The target was a DUF4440 domain-containing protein.

Target sequence: MKMLDTLTEVLDAWKSAVDAHDPERVAEQFTEDAIFQGLHPYSVGRDGVAAYYGSQPRGMTADYRIVETRRLAEDVLLGHADVDFGFTDRPTLPVHLSVVVRRDGDRWLIAHYQVSRL

Starting binder: GLDALMARVRQVVADASSPEEKQFVRSYALPEKLAKADRQREAVRRSGLSGSARRRARRRLDRMLGFMFANFLEVYRVFRANGGNRRARNQFI

Structure prediction before any mutation:
């Protein structure tokens, strides 16, 4: 199985939920114990992910491009991506995103999410 | 608790009078988020879950909604501190 295909599938599901402004669906792309660090503050677990995205403005979108991939273990991948968060009423916000995804049954889920400004 | 946080958010919606305040309410879709929260809480209340399972589901939902509305109220505090003028600072940050 190709690392890029797996990371793309996970990040597409994440992007789709962000673009739909569906914070519960965003949280479903994460493991139950995921560490989530937007720029501020960090949280652990799906409820924190849902709360964070639920508090964001309507019309926020995410466009990503995977830049680096690493296989850390048979069931653990790392992806590094450039992300542009788009808005209807303010400038696009470019960030770096690092994710660790872990296989969970037939799905891959985000176990660690870290954003930093460029 | 959650009821107090939601009441504060309802007050933000009710008090919005300037163009900047009204845009803030629209940008964050506050009426829609409040309505969805009411529906989610009602769905748990009307569920066929057992008493202990229902209480657990209610606590989880209330915790998540509480974090969400508290995050929003912090964004609102910053908005008010800046004279009600939306700055470029992204609250996702």
């Amino acid at each position: 199985m190709k690392m890029l295909d797996t990371l793309t599938e996970v990040l597409d599901a994440w992007k789709s939920a962000v673009d739909a402004h569906d914070p519960e669906r965003v949280a479903e792309q994460f493991t139950e114990d995921a560490i989530f660090q937007g720029l501020h503050p960090y949280s652990v677990g799906r409820d924190g992910v849902a709360a964070y995205y639920g508090s964001q403005p309507r019309g926020m979108t995410a466009d990503y491009r995977i830049v680096e991939t690493r296989r850390l273990a048979e069931d653990v991948l790392l992806g590094h991506a450039d992300v542009d968060f788009g808005f209807t009423d303010r400038p696009t916000l470019p960030v770096h995103l690092s994710v660790v995804v872990r296989r969970d049954g037939d799905r891959w889920l985000i176990a660690h999410y870290q954003v930093s400004r460029l | 608790g959650l009821d107090a946080l939601m009441a504060r958010v309802r007050q933000v919606v009710a008090d919005a009078s300037s163009p900047e305040e009204k845009q803030f309410v629209r940008s964050y879709a506050l009426p829609e988020k409040l309505a969805k929260a009411d529906r989610q809480r009602e769905a748990v209340r009307r569920s066929g879950l057992s008493g202990s399972a229902r209480r657990r589901a209610r606590r989880r939902l209330d915790r998540m909604l509480g974090f969400m509305f508290a995050n929003f109220l912090e964004v609102y505090r910053v908005f008010r501190a800046n004279g009600g003028n939306r700055r470029a600072r992204n609250q996702f940050i």

None of these binders was made or assayed, so every structure and binding effect is a prediction.

## Variant 1: F72->I

F72->I, in binder helix 4, was predicted to boost binding greatly and became the current lead. Phenylalanine had only grazed target S55, whereas isoleucine packed against it, suggesting that the smaller, branched side chain fitted this target helix better. Elsewhere, binder F92 and I93 gained packing on target F87 and G38, while binder Y28 left target S55 and binder E32 lost its salt bridge to target R58.

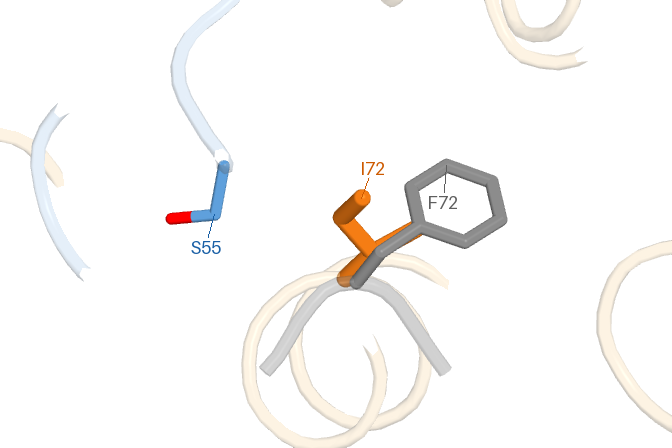
F72->I beside target S55, with the old side chain gray, the new one orange and target residues blue. Only one of the repeated predictions is pictured each time, with dashes for its possible hydrogen bonds; some don't hold up in repeat predictions, and the text doesn't count them.

## Variant 2: R26->K

R26->K, in helix 2, left predicted binding about the same and was not kept. Neither positive side chain held a steady contact with the target.

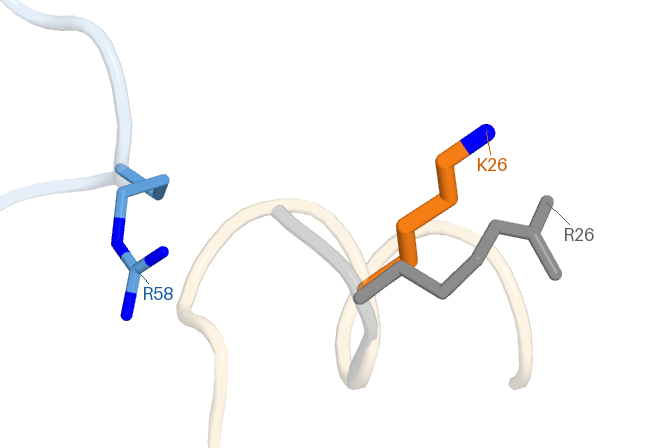
R26->K, shown with target R58.

## Variant 3: N90->A

With N90->A in helix 5, the design came out level in the prediction, and the current lead stood. Asparagine had packed against target F87 and L93, while alanine merely brushed target R117. That packing appeared dispensable.

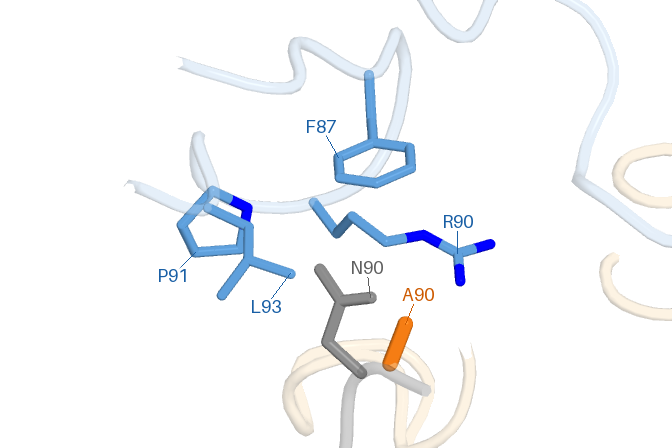
N90->A among target F87, R90, P91 and L93.

## Variant 4: A29->W

A29->W, in the loop after helix 2, was predicted to destabilize the complex severely and was dropped. Alanine had made slight contact with target R58, and tryptophan lay against both R58 and H21. However, binder K33 and Q40 lost hydrogen bonds to target Q56 and E24, and binder M64 left target A50. The bulky ring may have made its contacts by displacing others.

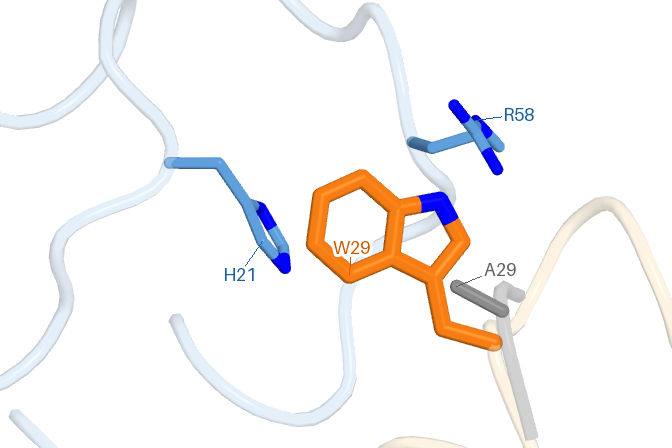
A29->W next to target H21 and R58.

## Variant 5: K36->M and I93->V

Together, K36->M in helix 3 and I93->V at the C-terminus came out far behind in the prediction, and neither was kept. Binder K36 had formed a salt bridge with target E24, and I93 had nestled among largely nonpolar target residues including Y52, Y53, F85 and V115. The variant could not be placed reliably on the target, so its contacts were unknown. The lost charge, the shorter terminal side chain or both could have been responsible.

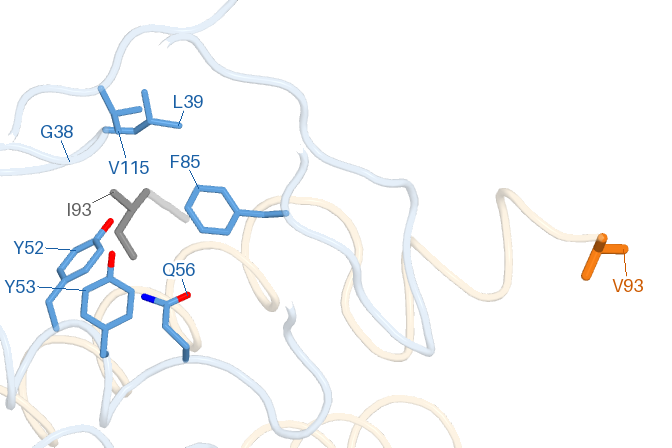
I93->V, with the variant laid onto the earlier design's pose, among target G38, L39, Y52, Y53, Q56, F85 and V115.

## Variant 6: F67->M and V75->Q

The helix 4 pair F67->M and V75->Q was expected to enhance affinity, and both entered the current lead. Where phenylalanine had scarcely reached target A51, flexible methionine settled against D47, G48 and A51. Glutamine hydrogen-bonded to the backbone of target S55, whereas valine had lacked a steady partner. Either edit could have supplied the gain.

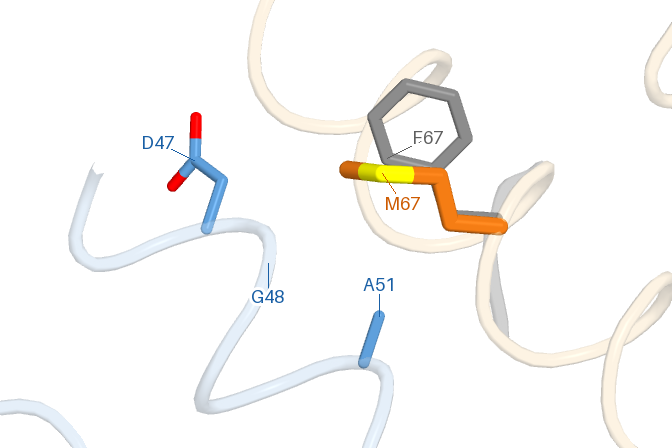
F67->M beside target D47, G48 and A51.

## Variant 7: N90->Q

N90->Q, in helix 5, made little difference to expected affinity and was set aside. A marginal contact with target L93 gave way to a hydrogen bond from the binder backbone to target R117. Like alanine before it, glutamine suggested a tolerant position.

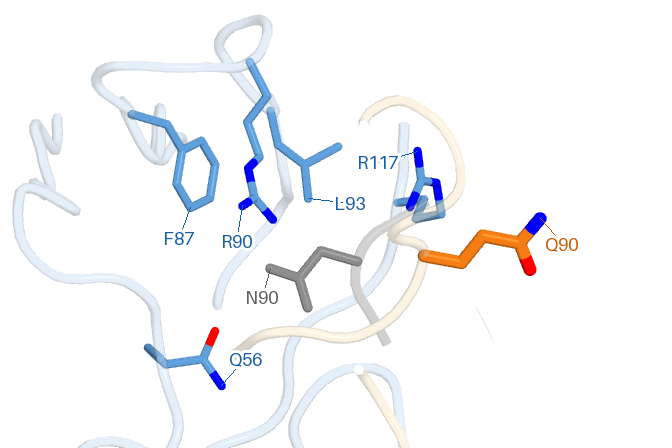
N90->Q with target Q56, F87, R90, L93 and R117.

## Variant 8: R86->F

R86->F, in helix 5, was predicted to stabilize the complex and was carried forward. Arginine had no steady target contact in the current lead, but phenylalanine rested against D89 and R90 in a target loop, plausibly offering them a flat packing surface. Binder E32 also regained its salt bridge to target R58, and binder Q75 added a hydrogen bond to target S55.

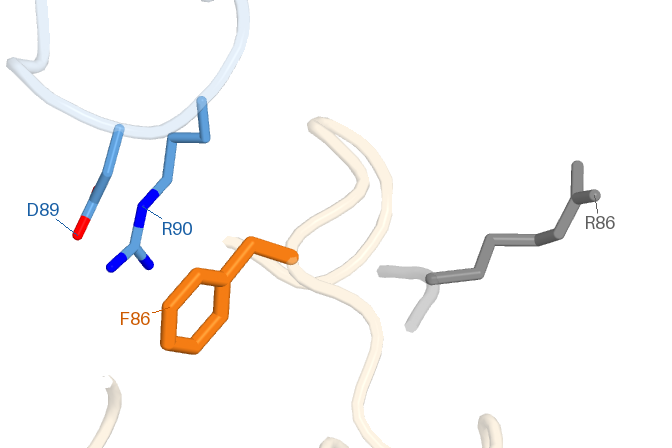
R86->F near target D89 and R90, with the old binder laid onto the new pose.

## Variant 9: Q40->H and R60->H

Combining Q40->H in helix 3 with R60->H in helix 4 was expected to reduce affinity, so the current lead stayed. Binder Q40 had hydrogen-bonded to target E24, which histidine hardly reached. Binder R60 had formed salt bridges with target E32 and D47, whereas histidine offered a hydrogen bond to D47. These acidic residues probably suited longer side chains than the mostly neutral histidine, though the edits were not separated.

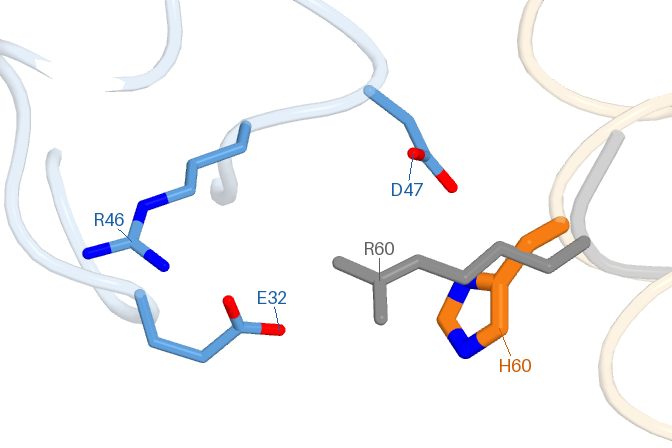
R60->H with target E32, R46 and D47.

## Variant 10: R89->L

R89->L, in helix 5, came out ahead in the prediction and joined the current lead. Arginine had only skimmed target R117, and leucine only skimmed target R90, so direct contacts did not explain the gain. It may have been indirect: binder S27, R87 and N90 gained packing on target D89, P91 and L93, respectively, although some other contacts with target D89 and R90 were lost.

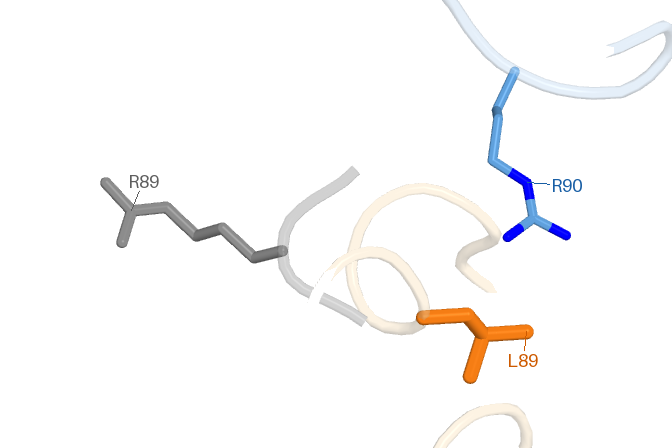
R89->L near target R90, with the old binder laid onto the new pose.

## Variant 11: M64->R

Predicted binding held steady with M64->R in helix 4, which was not adopted. Arginine kept methionine's packing on target D47 and A50, lost that on A51 and formed a salt bridge with E24. Binder R63 meanwhile lost its bridge to target D47, perhaps cancelling the benefit.

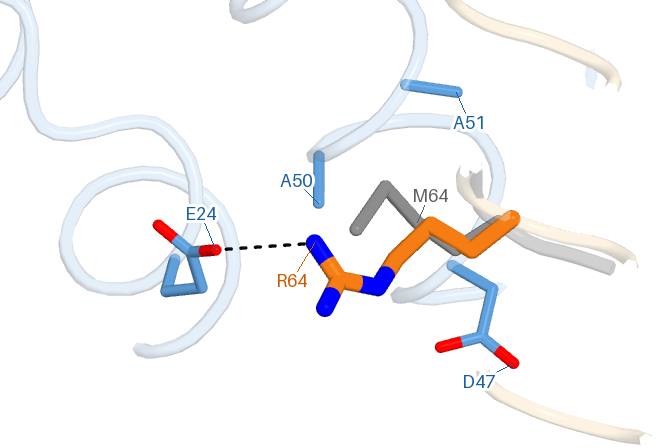
M64->R among target E24, D47, A50 and A51.

## Variant 12: L89->S

L89->S, in helix 5, was predicted to diminish binding and was discarded. Both residues made only glancing contact with target R90, but binder S27, Y28 and N90 lost packing on target D89, S55 and L93, respectively. A nonpolar, helix-favoring leucine may have positioned this region better than either serine or arginine.

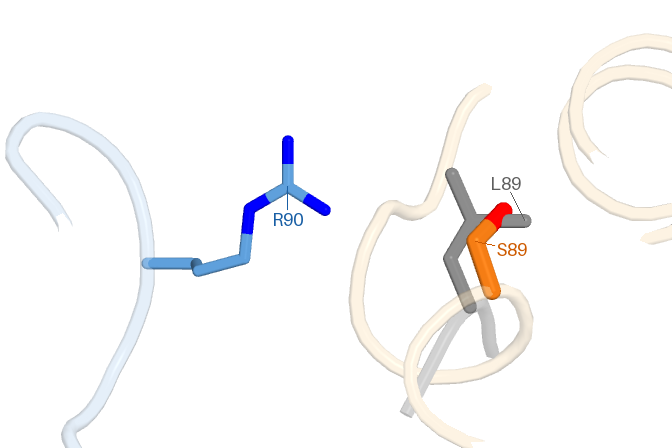
L89->S beside target R90.

## Variant 13: M68->N

M68->N, in helix 4, finished about even in the prediction and was left out. Asparagine preserved the packing on target A51, G54 and S55 and added a hydrogen bond to the S55 backbone, while binder R63 lost its salt bridge to target D47.

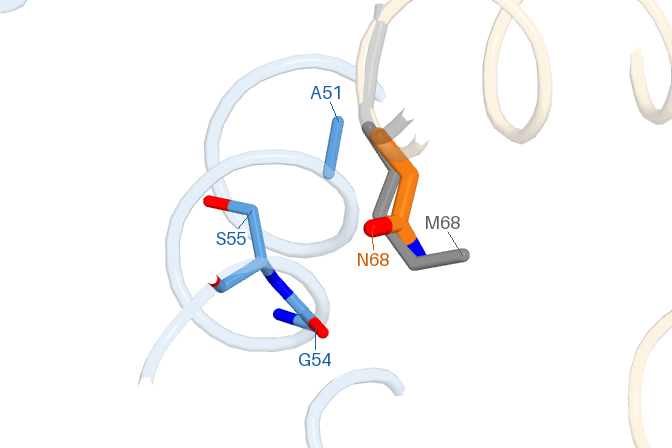
M68->N against target A51, G54 and S55.

## Variant 14: V13->I and Q91->E

V13->I in helix 1 and Q91->E in helix 5 left expected affinity essentially unchanged, and neither was retained. Binder position 13 had no steady target contact either way. Glutamate kept glutamine's backbone hydrogen bond with target H40 and added a salt bridge to target R117, possibly too exposed to water to matter.

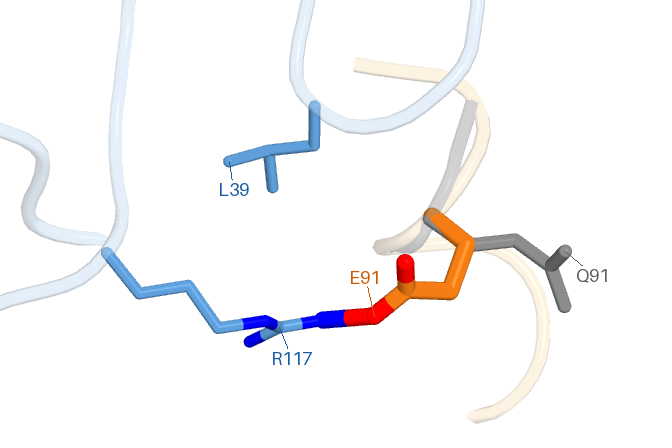
Q91->E with target L39 and R117.

## Variant 15: E32->D

E32->D, in binder helix 3, was predicted to bind about as well as the current lead, which remained. Aspartate packed against target R58 and formed a salt bridge where glutamate had made only faint contact. The contacts did not explain why no gain followed.

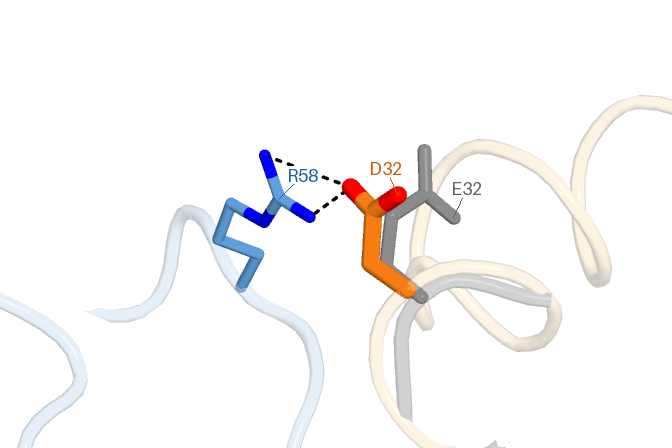
Binder E32->D beside target R58.

## Variant 16: Q91->F

Q91->F, in helix 5, had no clear effect on modelled stability and was passed over. Packing against target H40 replaced a backbone hydrogen bond with the same residue, apparently a roughly even trade.

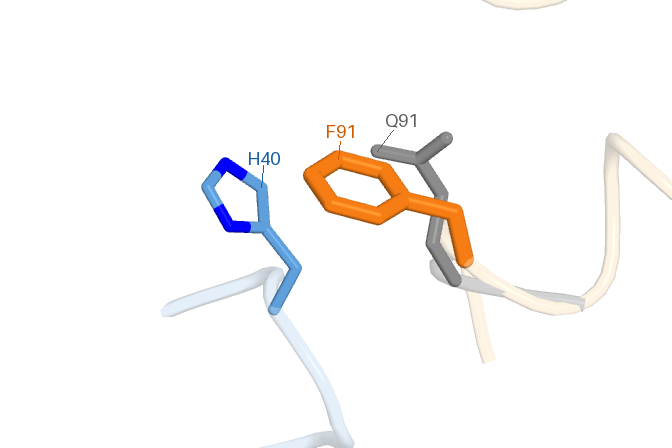
Q91->F next to target H40.

## Variant 17: R87->A

After R87->A in helix 5, predicted affinity was much the same, and the current lead held. Arginine had leaned on target P91, while alanine only grazed target R90, so the P91 contact seemed to contribute little.

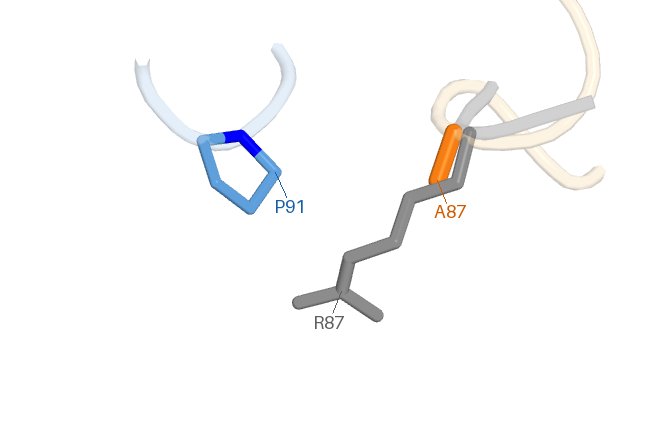
R87->A near target P91.

## Variant 18: F86->L

F86->L, in helix 5, roughly tied with the current lead in the prediction and was not taken up. Leucine still packed against target D89, and a backbone hydrogen bond to target R90 replaced the ring's packing there. An aromatic ring therefore appeared unnecessary.

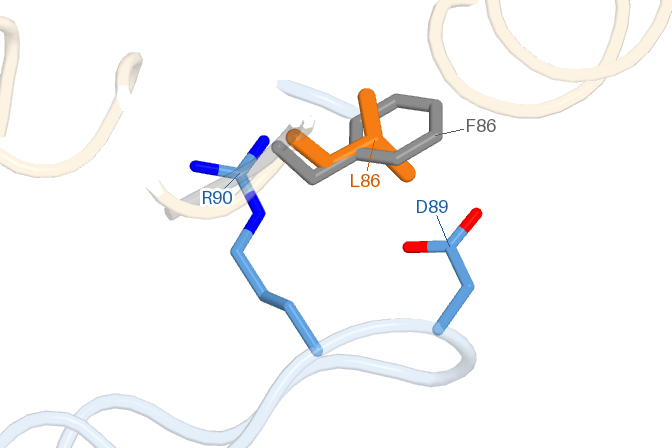
F86->L beside target D89 and R90.

## What the predictions favored

The best design was variant 10, which carried F72->I, F67->M, V75->Q, R86->F and R89->L. It came out far ahead of the start in the prediction, with a confidently modelled interface.

Final binder: GLDALMARVRQVVADASSPEEKQFVRSYALPEKLAKADRQREAVRRSGLSGSARRRARRRLDRMLGMMFANILEQYRVFRANGGNFRALNQFI

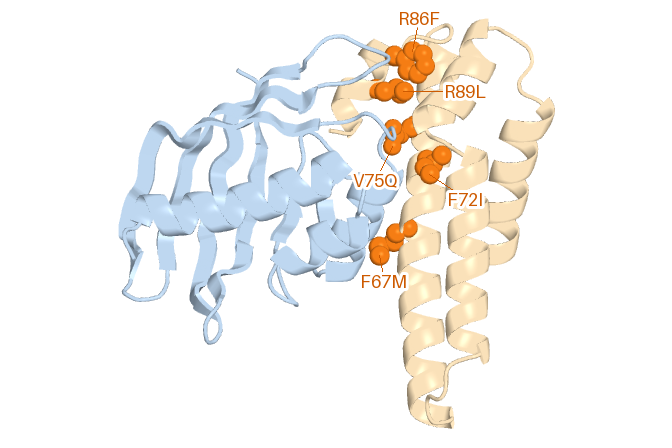
The final complex, with the target pale blue, the binder pale orange and side chains that differ from the start as orange spheres.

Along the target helix from D47 to S55, the predictions favored moderately sized nonpolar side chains on binder helix 4: isoleucine at 72, and methionine at 67 together with a hydrogen-bonding glutamine at 75. Near target D89 and R90, they favored phenylalanine or leucine at binder position 86, and leucine over arginine or serine at 89.

The favored designs met target E24, E32 and D47 with long positive or polar side chains, namely binder K36, Q40, R60 and R63. Binder S27, Y28, A29 and K33 held the target stretch from G54 to R58, and binder I93 packed against target F85, F87 and L93. Support for binder K36, Q40, R60 and I93 came from paired edits, and that for S27, Y28, K33 and R63 from contacts alone.

The predictions argued against tryptophan at binder position 29, histidines at 40 and 60 together, and K36->M combined with I93->V. Extra salt bridges from binder positions 32, 64 and 91 brought no clear predicted benefit.